The nanobody covers a strand-rich face of a PLAT domain-containing protein from Tenacibaculum. This face mixes exposed aromatic and aliphatic side chains with many charged ones, both acidic and basic, so a binder has to offer grease in some places and polarity or charge in others. Every structure and every binding effect described here was computed, not measured.

Residues are numbered sequentially along each chain as shown, not by an antibody scheme.

Target sequence: MKEYLIWILLFTTATSSAQEKVFLNSGKTFKIEKKYYVNEIILNSDSTFIQRYYEFREKNGIESYKNSVPEIESNGTYSKSGKYYLFDQKSPNDFVNDYFKLTENKLIYLYCREGKWRKGARFKLKSE

Starting nanobody sequence: QVQLVESGGGLVQAGDSLRLSCAASGLTSRTVVMGWFRQAPGREREFVASISRRGSSTYGTDSVKGRFAISRDNAKNTMYLQMNSLKPEDTAVYYCAADGIRLRDDDPIYWGQGTQVTVSS

Predicted structure:
């Protein structure tokens, strides 16, 4: 019983890891100061996700962001909720349930404001 | 809910030092940068200095470089601005600000109420 369950979990985990999708949102921001950023969301087939956020003083940081340490790294699970998806991020001091929509090549944040759904940040699926 | 409370302002003489504190509560996993702004009477609010969430990246506007130092203590959720060699032109209300990952189009910058710094010549 235990060995069978362990074997099944390892098999499903390996399958999920082979089918990750990476979505990127990047650009510059001028609100508090001029910076360049990369926001990376990794969706795995096992319904887990990782989000990493990077900031840079110089634009060239965007191209090579993986060589840097992210300012924020978070993880959790995602699930389907009707025709939308929901991030379930676990944090001791942060309760965040964010909705998103998936298309063939985009991840689009959704949020509810005053009874209406609105679109937020748009992430593009990374080729390869 | 994010709340920011500044303290440490006051009346000082040119050449003196002051240390401002910004006590933060309700910061989330999405807060990525904090900073200081200032507003002199009759002028627009201007950027002074910023510090990243990890504290590893700081930036100060040219007029304060070498004189002001920004730091943060994440265990206490508090940001500091050490102001040295103060000049009369540093006189302003100083505001603490916090900003996050922009996932929603209307994600705000959070602001404190401000603390007055007055530098006499």
């Amino acid at each position: 019983m235990k060995e069978y369950l362990i074997w099944i979990l390892l098999f499903t985990t390996a399958t999920s890891s082979a089918q990750e999708k990476v979505f990127l949102n990047s650009g510059k921001t001028f609100k508090i100061e001029k910076k360049y950023y990369v926001n990376e969301i990794i969706l795995n087939s096992d319904s887990t996700f990782i989000q990493r956020y990077y900031e840079f003083r110089e634009k060239n940081g965007i191209e090579s962001y993986k060589n840097s340490v992210p300012e924020i790294e978070s993880n959790g699970t995602y699930s389907k909720s009707g025709k939308y998806y929901l991030f379930d991020q676990k944090s001791p001091n942060d309760f965040v349930n964010d909705y998103f929509k998936l298309t063939e090549n985009k991840l689009i944040y959704l949020y509810c404001r005053e009874g209406k759904w609105r679109k937020g940040a748009r992430f593009k699926l990374k080729s390869e | 809910q994010v709340q920011l409370v500044e303290s440490g302002g006051g009346l000082v003489q040119a050449g003196d030092s002051l240390r401002l504190s910004c006590a933060a509560s309700g910061l989330t996993s999405r807060t990525v940068v904090m900073g200081w702004f200032r507003q002199a009477p009759g002028r627009e609010r201007e950027f002074v200095a910023s510090i990243s969430r990890r504290g590893s990246s700081t930036y100060g506007t040219d007029s304060v470089k070498g004189r002001f130092a920004i730091s943060r203590d994440n265990a206490k959720n508090t940001m500091y601005l050490q102001m040295n060699s103060l000049k009369p032109e540093d006189t302003a209300v100083y505001y603490c600000a916090a900003d996050g990952i922009r996932l929603r189009d209307d994600d705000p910058i959070y602001w404190g109420q401000g603390t007055q710094v007055t530098v006499s010549s």

In the starting model, the first binding loop (CDR1) laid Val32 on the target's Tyr53 and Ile72, set Val33 on its Ile32, and paired Arg30 with its Asp98. In CDR2, Ser50 hydrogen-bonded to target Glu33, while Arg53 and Arg54 lay along target Glu71. CDR3 placed Ile101 on target Tyr53 and Ile72, Leu103 on Tyr109 and Phe123, and Asp106 in a salt bridge with Arg113. Arg102 sat close to Lys31, a like charge. This design was the first incumbent.

The first step was the mutation Arg54Ser in CDR2. It was predicted to leave binding about unchanged, so the incumbent stayed. Arg54 had packed on target Val69 and Glu71 and made a backbone hydrogen bond to Glu71; Ser54 held no steady contact. Neighboring Arg53 also lost its backbone hydrogen bond to Glu71 and its packing on Ile72. The contacts alone don't explain why so much loss cost so little.

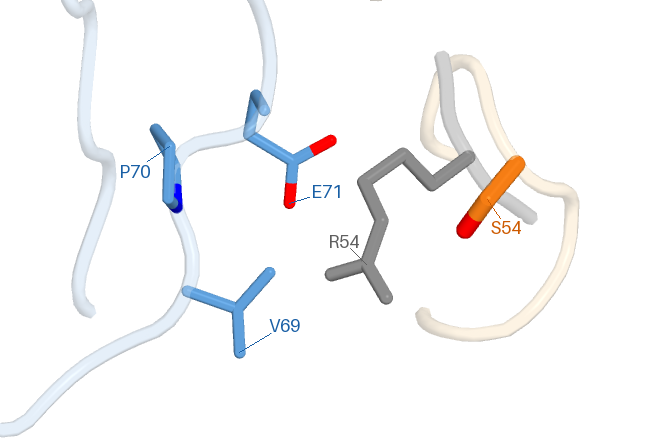
Close-up of Arg54Ser, old side chain gray and new one orange, with target residues Val69, Pro70 and Glu71 in blue. Here and below, any dashes link polar atoms that lie close in one sampled model; a bond that most other predictions lack is treated as absent in the text.

Next came Ile101Thr in CDR3. Predicted affinity fell sharply, and the mutation was dropped. Ile101 had rested on target Tyr53 and Ile72, and with threonine there the model no longer placed the residue with confidence. A likely reason is that threonine is smaller and more polar than this greasy spot favors.

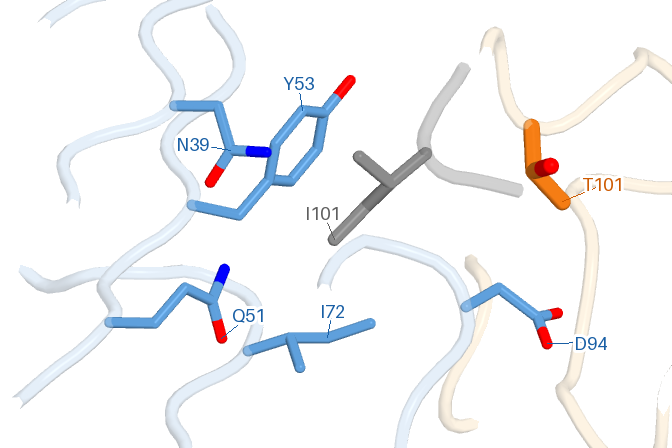
Close-up of Ile101Thr with target residues Asn39, Gln51, Tyr53, Ile72 and Asp94.

Pro108Ile, near the end of CDR3, followed. It was expected neither to help nor to hurt, and the incumbent stood. Neither proline nor isoleucine made a steady contact with the target, which fits the flat result. The one recorded gain was elsewhere, where the binder's Tyr59 came to pack on target Glu33.

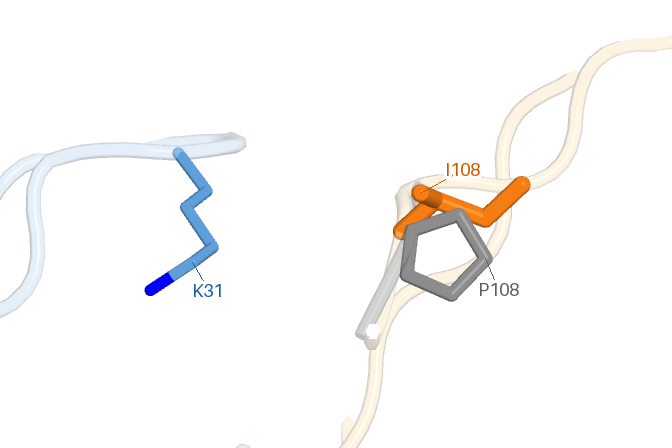
Close-up of Pro108Ile with target residue Lys31.

The next mutation was Arg53Lys in CDR2. Binding was again predicted to be about the same, and the incumbent was kept. Arg53 had made a backbone hydrogen bond to target Glu71 and packed on Ile72; Lys53 kept only the packing. Both side chains are long and positively charged, which may be why the swap was tolerated.

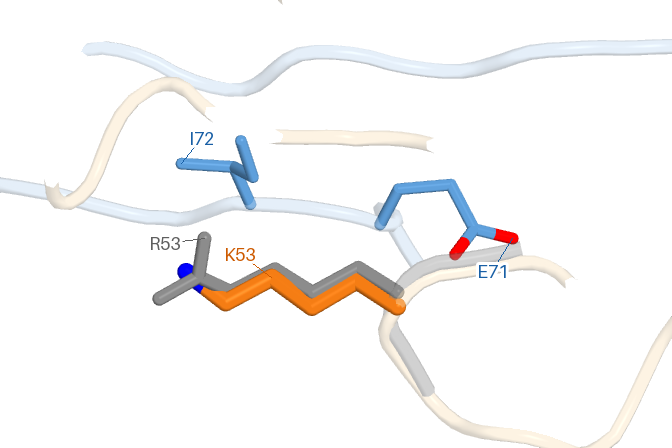
Close-up of Arg53Lys with target residues Glu71 and Ile72.

Val33Thr, in CDR1, was the next step. It was expected to be a stronger binder and became the new incumbent. Val33 had only packed on target Ile32. Thr33 kept that packing and added a hydrogen bond to Glu55, a gain valine's nonpolar side chain could not offer. Ile109 also came to pack on Ile32, while Phe47 lost its contact with Glu33 and Ile101 its contact with Ile72.

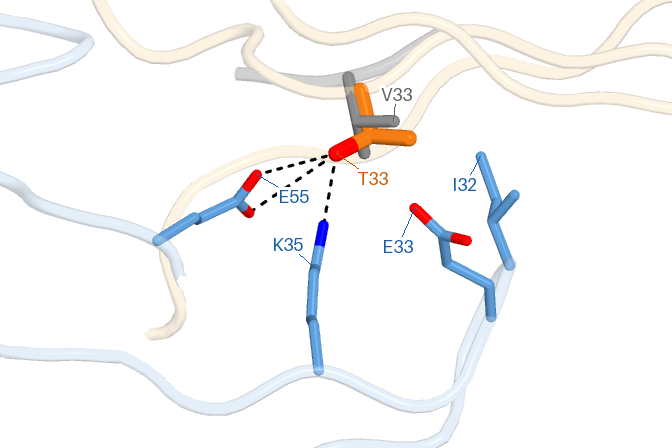
Close-up of Val33Thr with target residues Ile32, Glu33, Lys35 and Glu55.

On that background, the mutation Arg102Pro was made in CDR3. It was predicted to strengthen binding, and it too was carried forward. Arg102 had hydrogen-bonded to target Thr29 but sat near the like-charged Lys31. Pro102 packed instead on Tyr37 and Tyr53. Around it, Asp99 formed a salt bridge with target Lys35, Asp107 formed one with Arg113, and Asp106 made a backbone hydrogen bond to Arg113. Trading a crowded positive charge for a nonpolar contact with two aromatic residues probably helped.

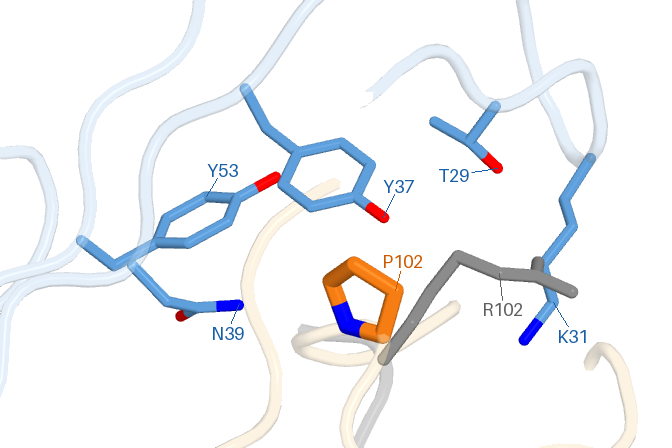
Close-up of Arg102Pro with target residues Thr29, Lys31, Tyr37, Asn39 and Tyr53.

The same position was then changed again, by Pro102Gly. This was expected to be a weaker binder than the incumbent, which kept its proline. Gly102 gave up the packing on target Tyr37 and Tyr53 and made only a marginal contact with Ala121. Asp99 moved its salt bridge from Lys35 to Lys31, Ile101 gained a backbone hydrogen bond to Asn39, and Asp106 lost its own to Arg113. Glycine has no side chain to cover the tyrosines, the simplest reading of the drop.

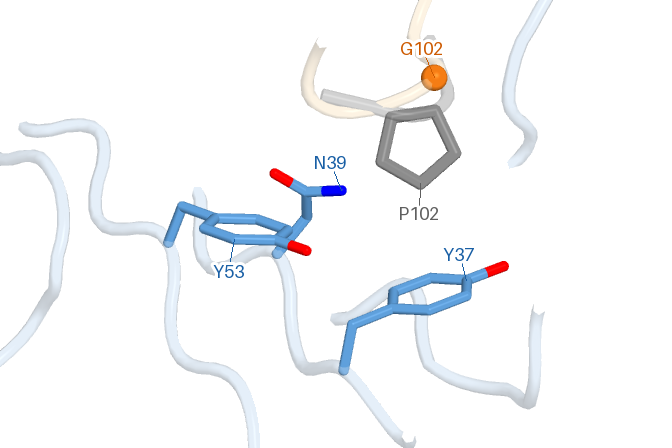
Close-up of Pro102Gly with target residues Tyr37, Asn39 and Tyr53.

Ser50Tyr, at the start of CDR2, came next. It was predicted to weaken binding severely, and the incumbent stayed. Ser50 had hydrogen-bonded to target Glu33 and packed against it; the model could not settle Tyr50 in any trustworthy position. Tyrosine is far larger than serine, so crowding is a plausible cause.

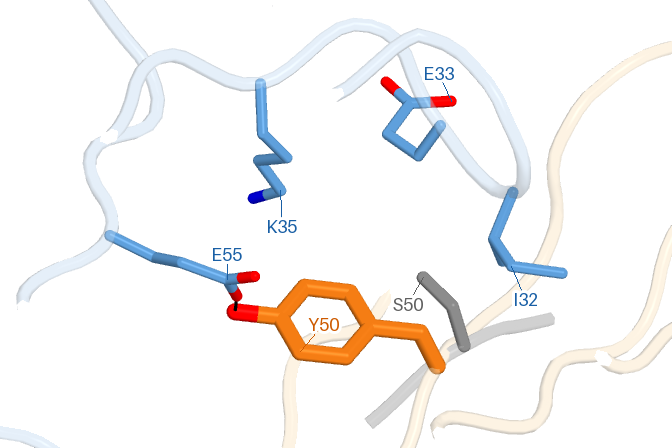
Close-up of Ser50Tyr with target residues Ile32, Glu33, Lys35 and Glu55.

Two mutations were then made together, Gly35Tyr in CDR1 and Pro102Trp in CDR3. The pair was expected to hurt, and neither was kept. Tyr35 did gain packing on target Ile32 and Glu33 and a hydrogen bond to the target's Lys35, where Gly35 had hardly touched Ile32. Trp102 packed on Lys31 and Tyr37 but no longer on Tyr53. Meanwhile Thr33 and Ala97 both lost their packing on Ile32, and Asp99 lost its packing on Lys31. The new bulk may have displaced these neighbors, but the step cannot say which mutation was responsible.

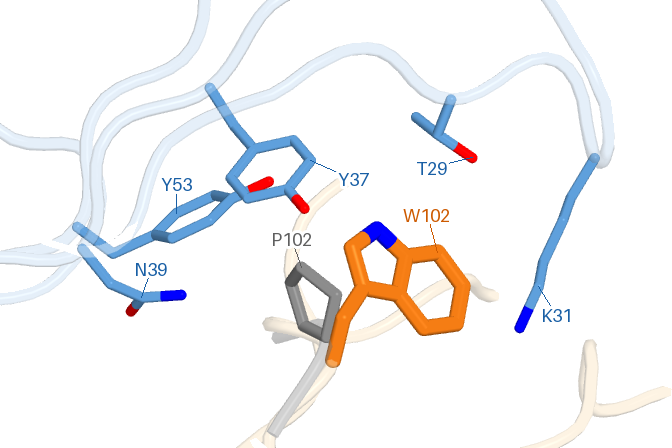
Close-up of Pro102Trp with target residues Thr29, Lys31, Tyr37, Asn39 and Tyr53.

Another pair followed: Thr33Ser in CDR1 and Leu103Thr in CDR3. Predicted affinity fell, and the incumbent held. In it, Thr33 packed on target Ile32 and hydrogen-bonded to Lys35; Ser33 bonded to Lys35 and Glu55 but lost the packing. Leu103 had packed on Tyr109 and Phe123, and Thr103 kept Tyr109 and the backbone pairing with Ala121 but lost Phe123. Asp106 also lost its backbone hydrogen bond to Arg113 and its packing there. Both mutations gave up nonpolar contact, which may explain the fall, though their shares cannot be separated.

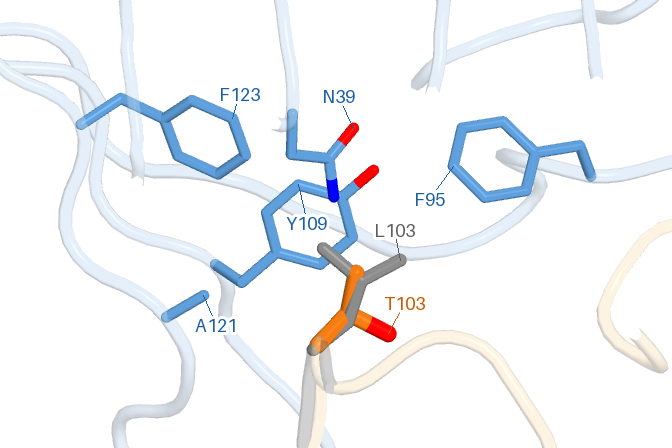
Close-up of Leu103Thr with target residues Asn39, Phe95, Tyr109, Ala121 and Phe123.

Thr33Ile, a single mutation at the same CDR1 position, was next. It was expected to be a far weaker binder, and threonine stayed. Ile33 packed on target Ile32 and Glu33 but lost the hydrogen bond to Lys35. Elsewhere, Ser29 lost its hydrogen bond to Asp94, Leu103 its packing on Phe123, and Asp99 swapped Lys35 for Lys31, while Val32 gained packing on Glu71. Isoleucine is bulkier than threonine and cannot hydrogen-bond through its side chain, a poor match for a spot bordered by charged residues.

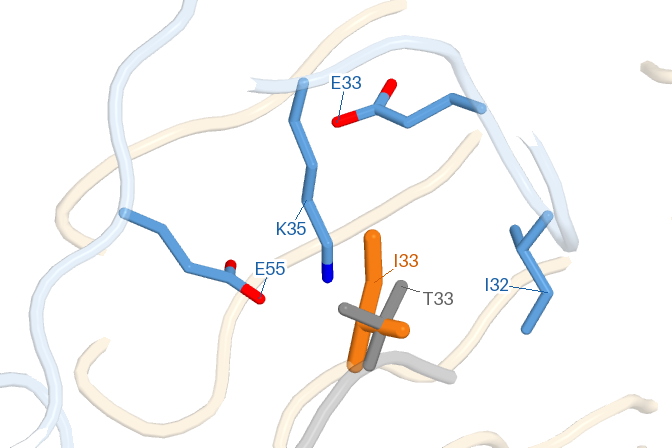
Close-up of Thr33Ile with target residues Ile32, Glu33, Lys35 and Glu55.

The next step was Thr58Tyr in CDR2. Predicted binding hardly moved, and the incumbent was unchanged. Thr58 had made no steady contact; Tyr58 packed on target Arg57, but Tyr59 lost its own packing on that same arginine. One aromatic contact seems to have replaced another. Val32 also gained packing on Glu71.

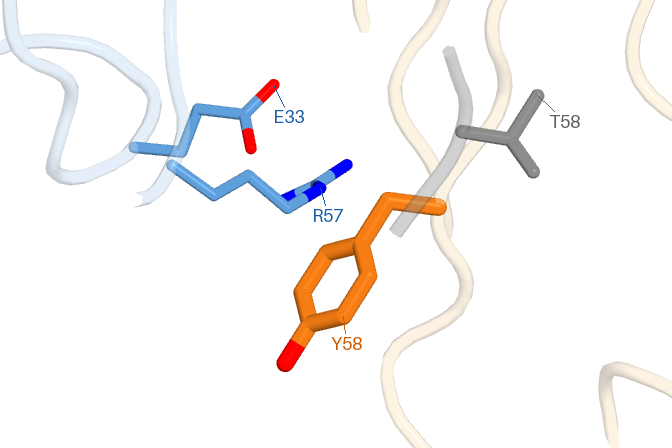
Close-up of Thr58Tyr with target residues Glu33 and Arg57.

Arg54Thr and Ser57Thr, both in CDR2, were then made together. The pair was predicted to strengthen binding and became the new incumbent. Arg54 had packed on target Val69 and Glu71 with a backbone hydrogen bond to Glu71. Thr54 kept that bond and the Glu71 packing, gave up Val69, and added a side-chain hydrogen bond to Glu71. Thr57 made a backbone hydrogen bond to Arg57, which Ser57 had scarcely met. Ser56 and Thr58 gained hydrogen bonds to Arg57 and Glu33, while Tyr59 lost its packing on Arg57 and Asp106 a hydrogen bond to Tyr111. The added polar contacts may account for the gain, but the credit cannot be divided between the two.

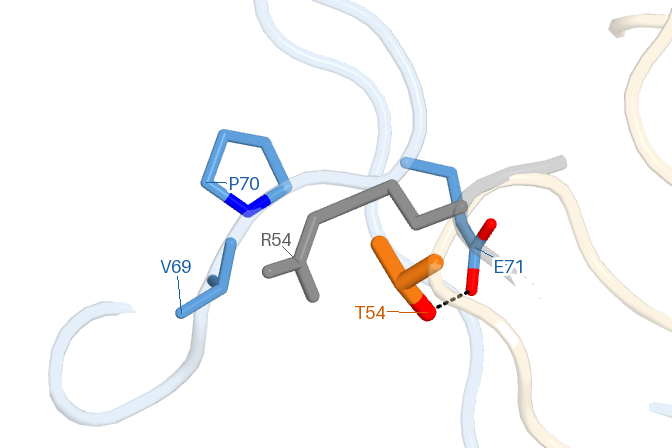
Close-up of Arg54Thr with target residues Val69, Pro70 and Glu71.

Val32Lys, in CDR1, was tried on this new incumbent. It was expected to hurt badly and was not kept. Val32 had packed on target Tyr53, Glu71 and Ile72, whereas Lys32 had no reliable modelled position. A charged side chain probably sits poorly against Tyr53 and Ile72, and the nearby acidic Glu71 evidently did not make up for that.

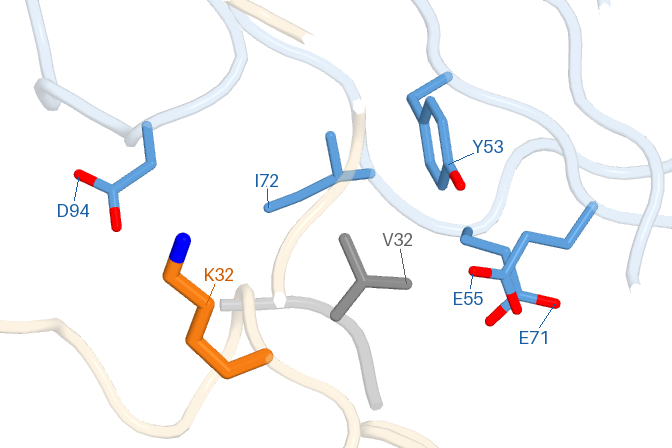
Close-up of Val32Lys with target residues Tyr53, Glu55, Glu71, Ile72 and Asp94.

Gly35Ala, also in CDR1, came next. Predicted affinity stayed about level, so glycine remained. Ala35 packed on target Ile32, which Gly35 had only grazed, but Ala97 lost its packing on that residue and Thr58 its hydrogen bond to Glu33. Gains and losses appear to have balanced.

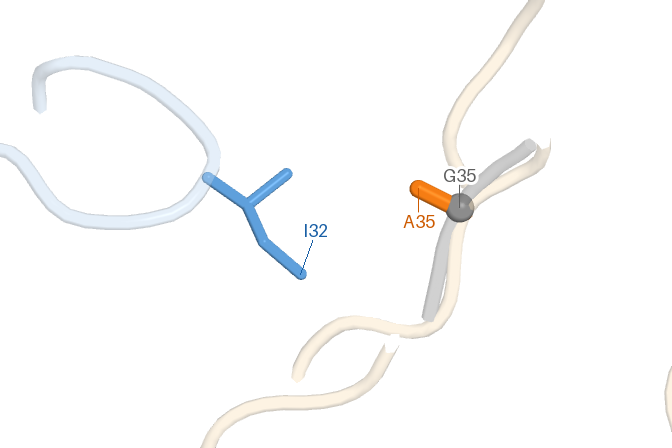
Close-up of Gly35Ala with target residue Ile32.

A further pair joined Ser52His in CDR2 with Asp107Tyr in CDR3. Together they were predicted to weaken binding drastically, and the incumbent stayed. Ser52 had hydrogen-bonded to target Glu71, and Asp107 had made a backbone hydrogen bond to Lys31; neither replacement could be placed with confidence. Both newcomers are larger, so crowding is possible, but either mutation might have been enough.

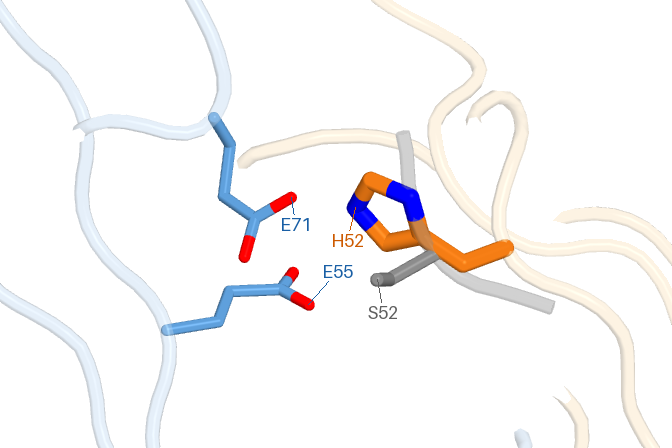
Close-up of Ser52His with target residues Glu55 and Glu71.

Leu27Arg, in CDR1, followed. It was expected to bind about as well as the incumbent, which kept leucine. Leu27 packed on target Asp94 and Val96. Arg27 kept both contacts and added salt bridges with Asp94 and Asp98 and a hydrogen bond to the backbone of Val96. The contacts don't show why these additions brought no predicted benefit.

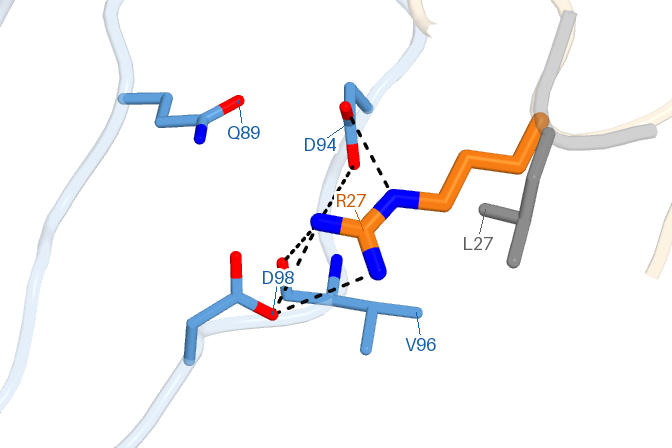
Close-up of Leu27Arg with target residues Gln89, Asp94, Val96 and Asp98.

Ile101Met, in CDR3, was the next mutation. Binding was predicted to be essentially the same, and the incumbent was retained. Met101 kept the packing on target Tyr53 and Ile72 and reached Gln51 as well, while Arg53 lost its packing on Ile72. Both side chains are sizable and nonpolar, which likely explains the even result.

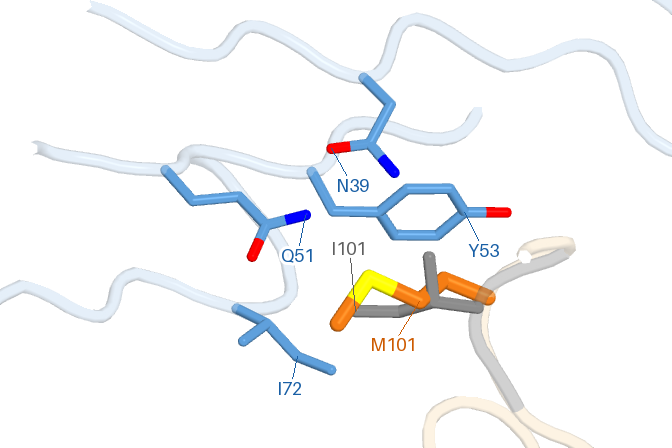
Close-up of Ile101Met with target residues Asn39, Gln51, Tyr53 and Ile72.

The overall best was therefore the incumbent carrying Val33Thr, Arg102Pro, Arg54Thr and Ser57Thr, predicted to bind far more strongly than the starting design.

Final nanobody sequence: QVQLVESGGGLVQAGDSLRLSCAASGLTSRTVTMGWFRQAPGREREFVASISRTGSTTYGTDSVKGRFAISRDNAKNTMYLQMNSLKPEDTAVYYCAADGIPLRDDDPIYWGQGTQVTVSS

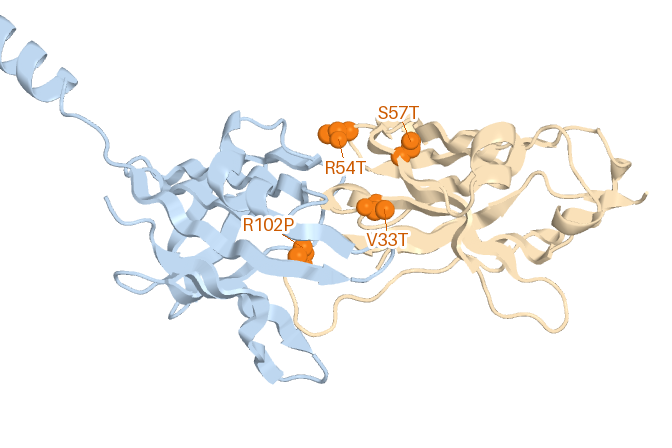
The whole final complex, with the target in pale blue, the binder in pale orange and the side chains that differ from the start as orange spheres.

What the predictions favor, then, is a binder that matches this surface patch by patch. Against target Tyr53 and Ile72 they favor nonpolar side chains: at binder position 101, isoleucine or methionine but not threonine, and at position 32, valine rather than lysine. At position 102, proline against Tyr37 and Tyr53 was favored over both arginine and glycine; tryptophan remains in doubt because it arrived with a second mutation. Leucine at 103 covers Tyr109 and Phe123, though its value was never isolated.

Near target Ile32, Glu33, Lys35 and Glu55, small and polar is the safer choice. Threonine at 33 was favored over valine and strongly over isoleucine, with serine unresolved, and serine at 50 was strongly favored over tyrosine. Along Glu71 and Arg57, threonines at 54 and 57 were favored as a pair, while serine at 54, tried alone on the starting design, changed little. Serine at 52 and aspartate at 107 are best left alone until their mutations are separated.

Positions 27, 35, 53, 58 and 108 each tolerated the single change tried there, so they promise less. Arg30 with target Asp98 and Asp106 with target Arg113 look like sensible charge pairs, but neither binder residue was varied. The things to avoid are bulk at position 50, polarity or charge against the Tyr53 and Ile72 patch, and the assumption that one more salt bridge must help: at position 27, it was not predicted to.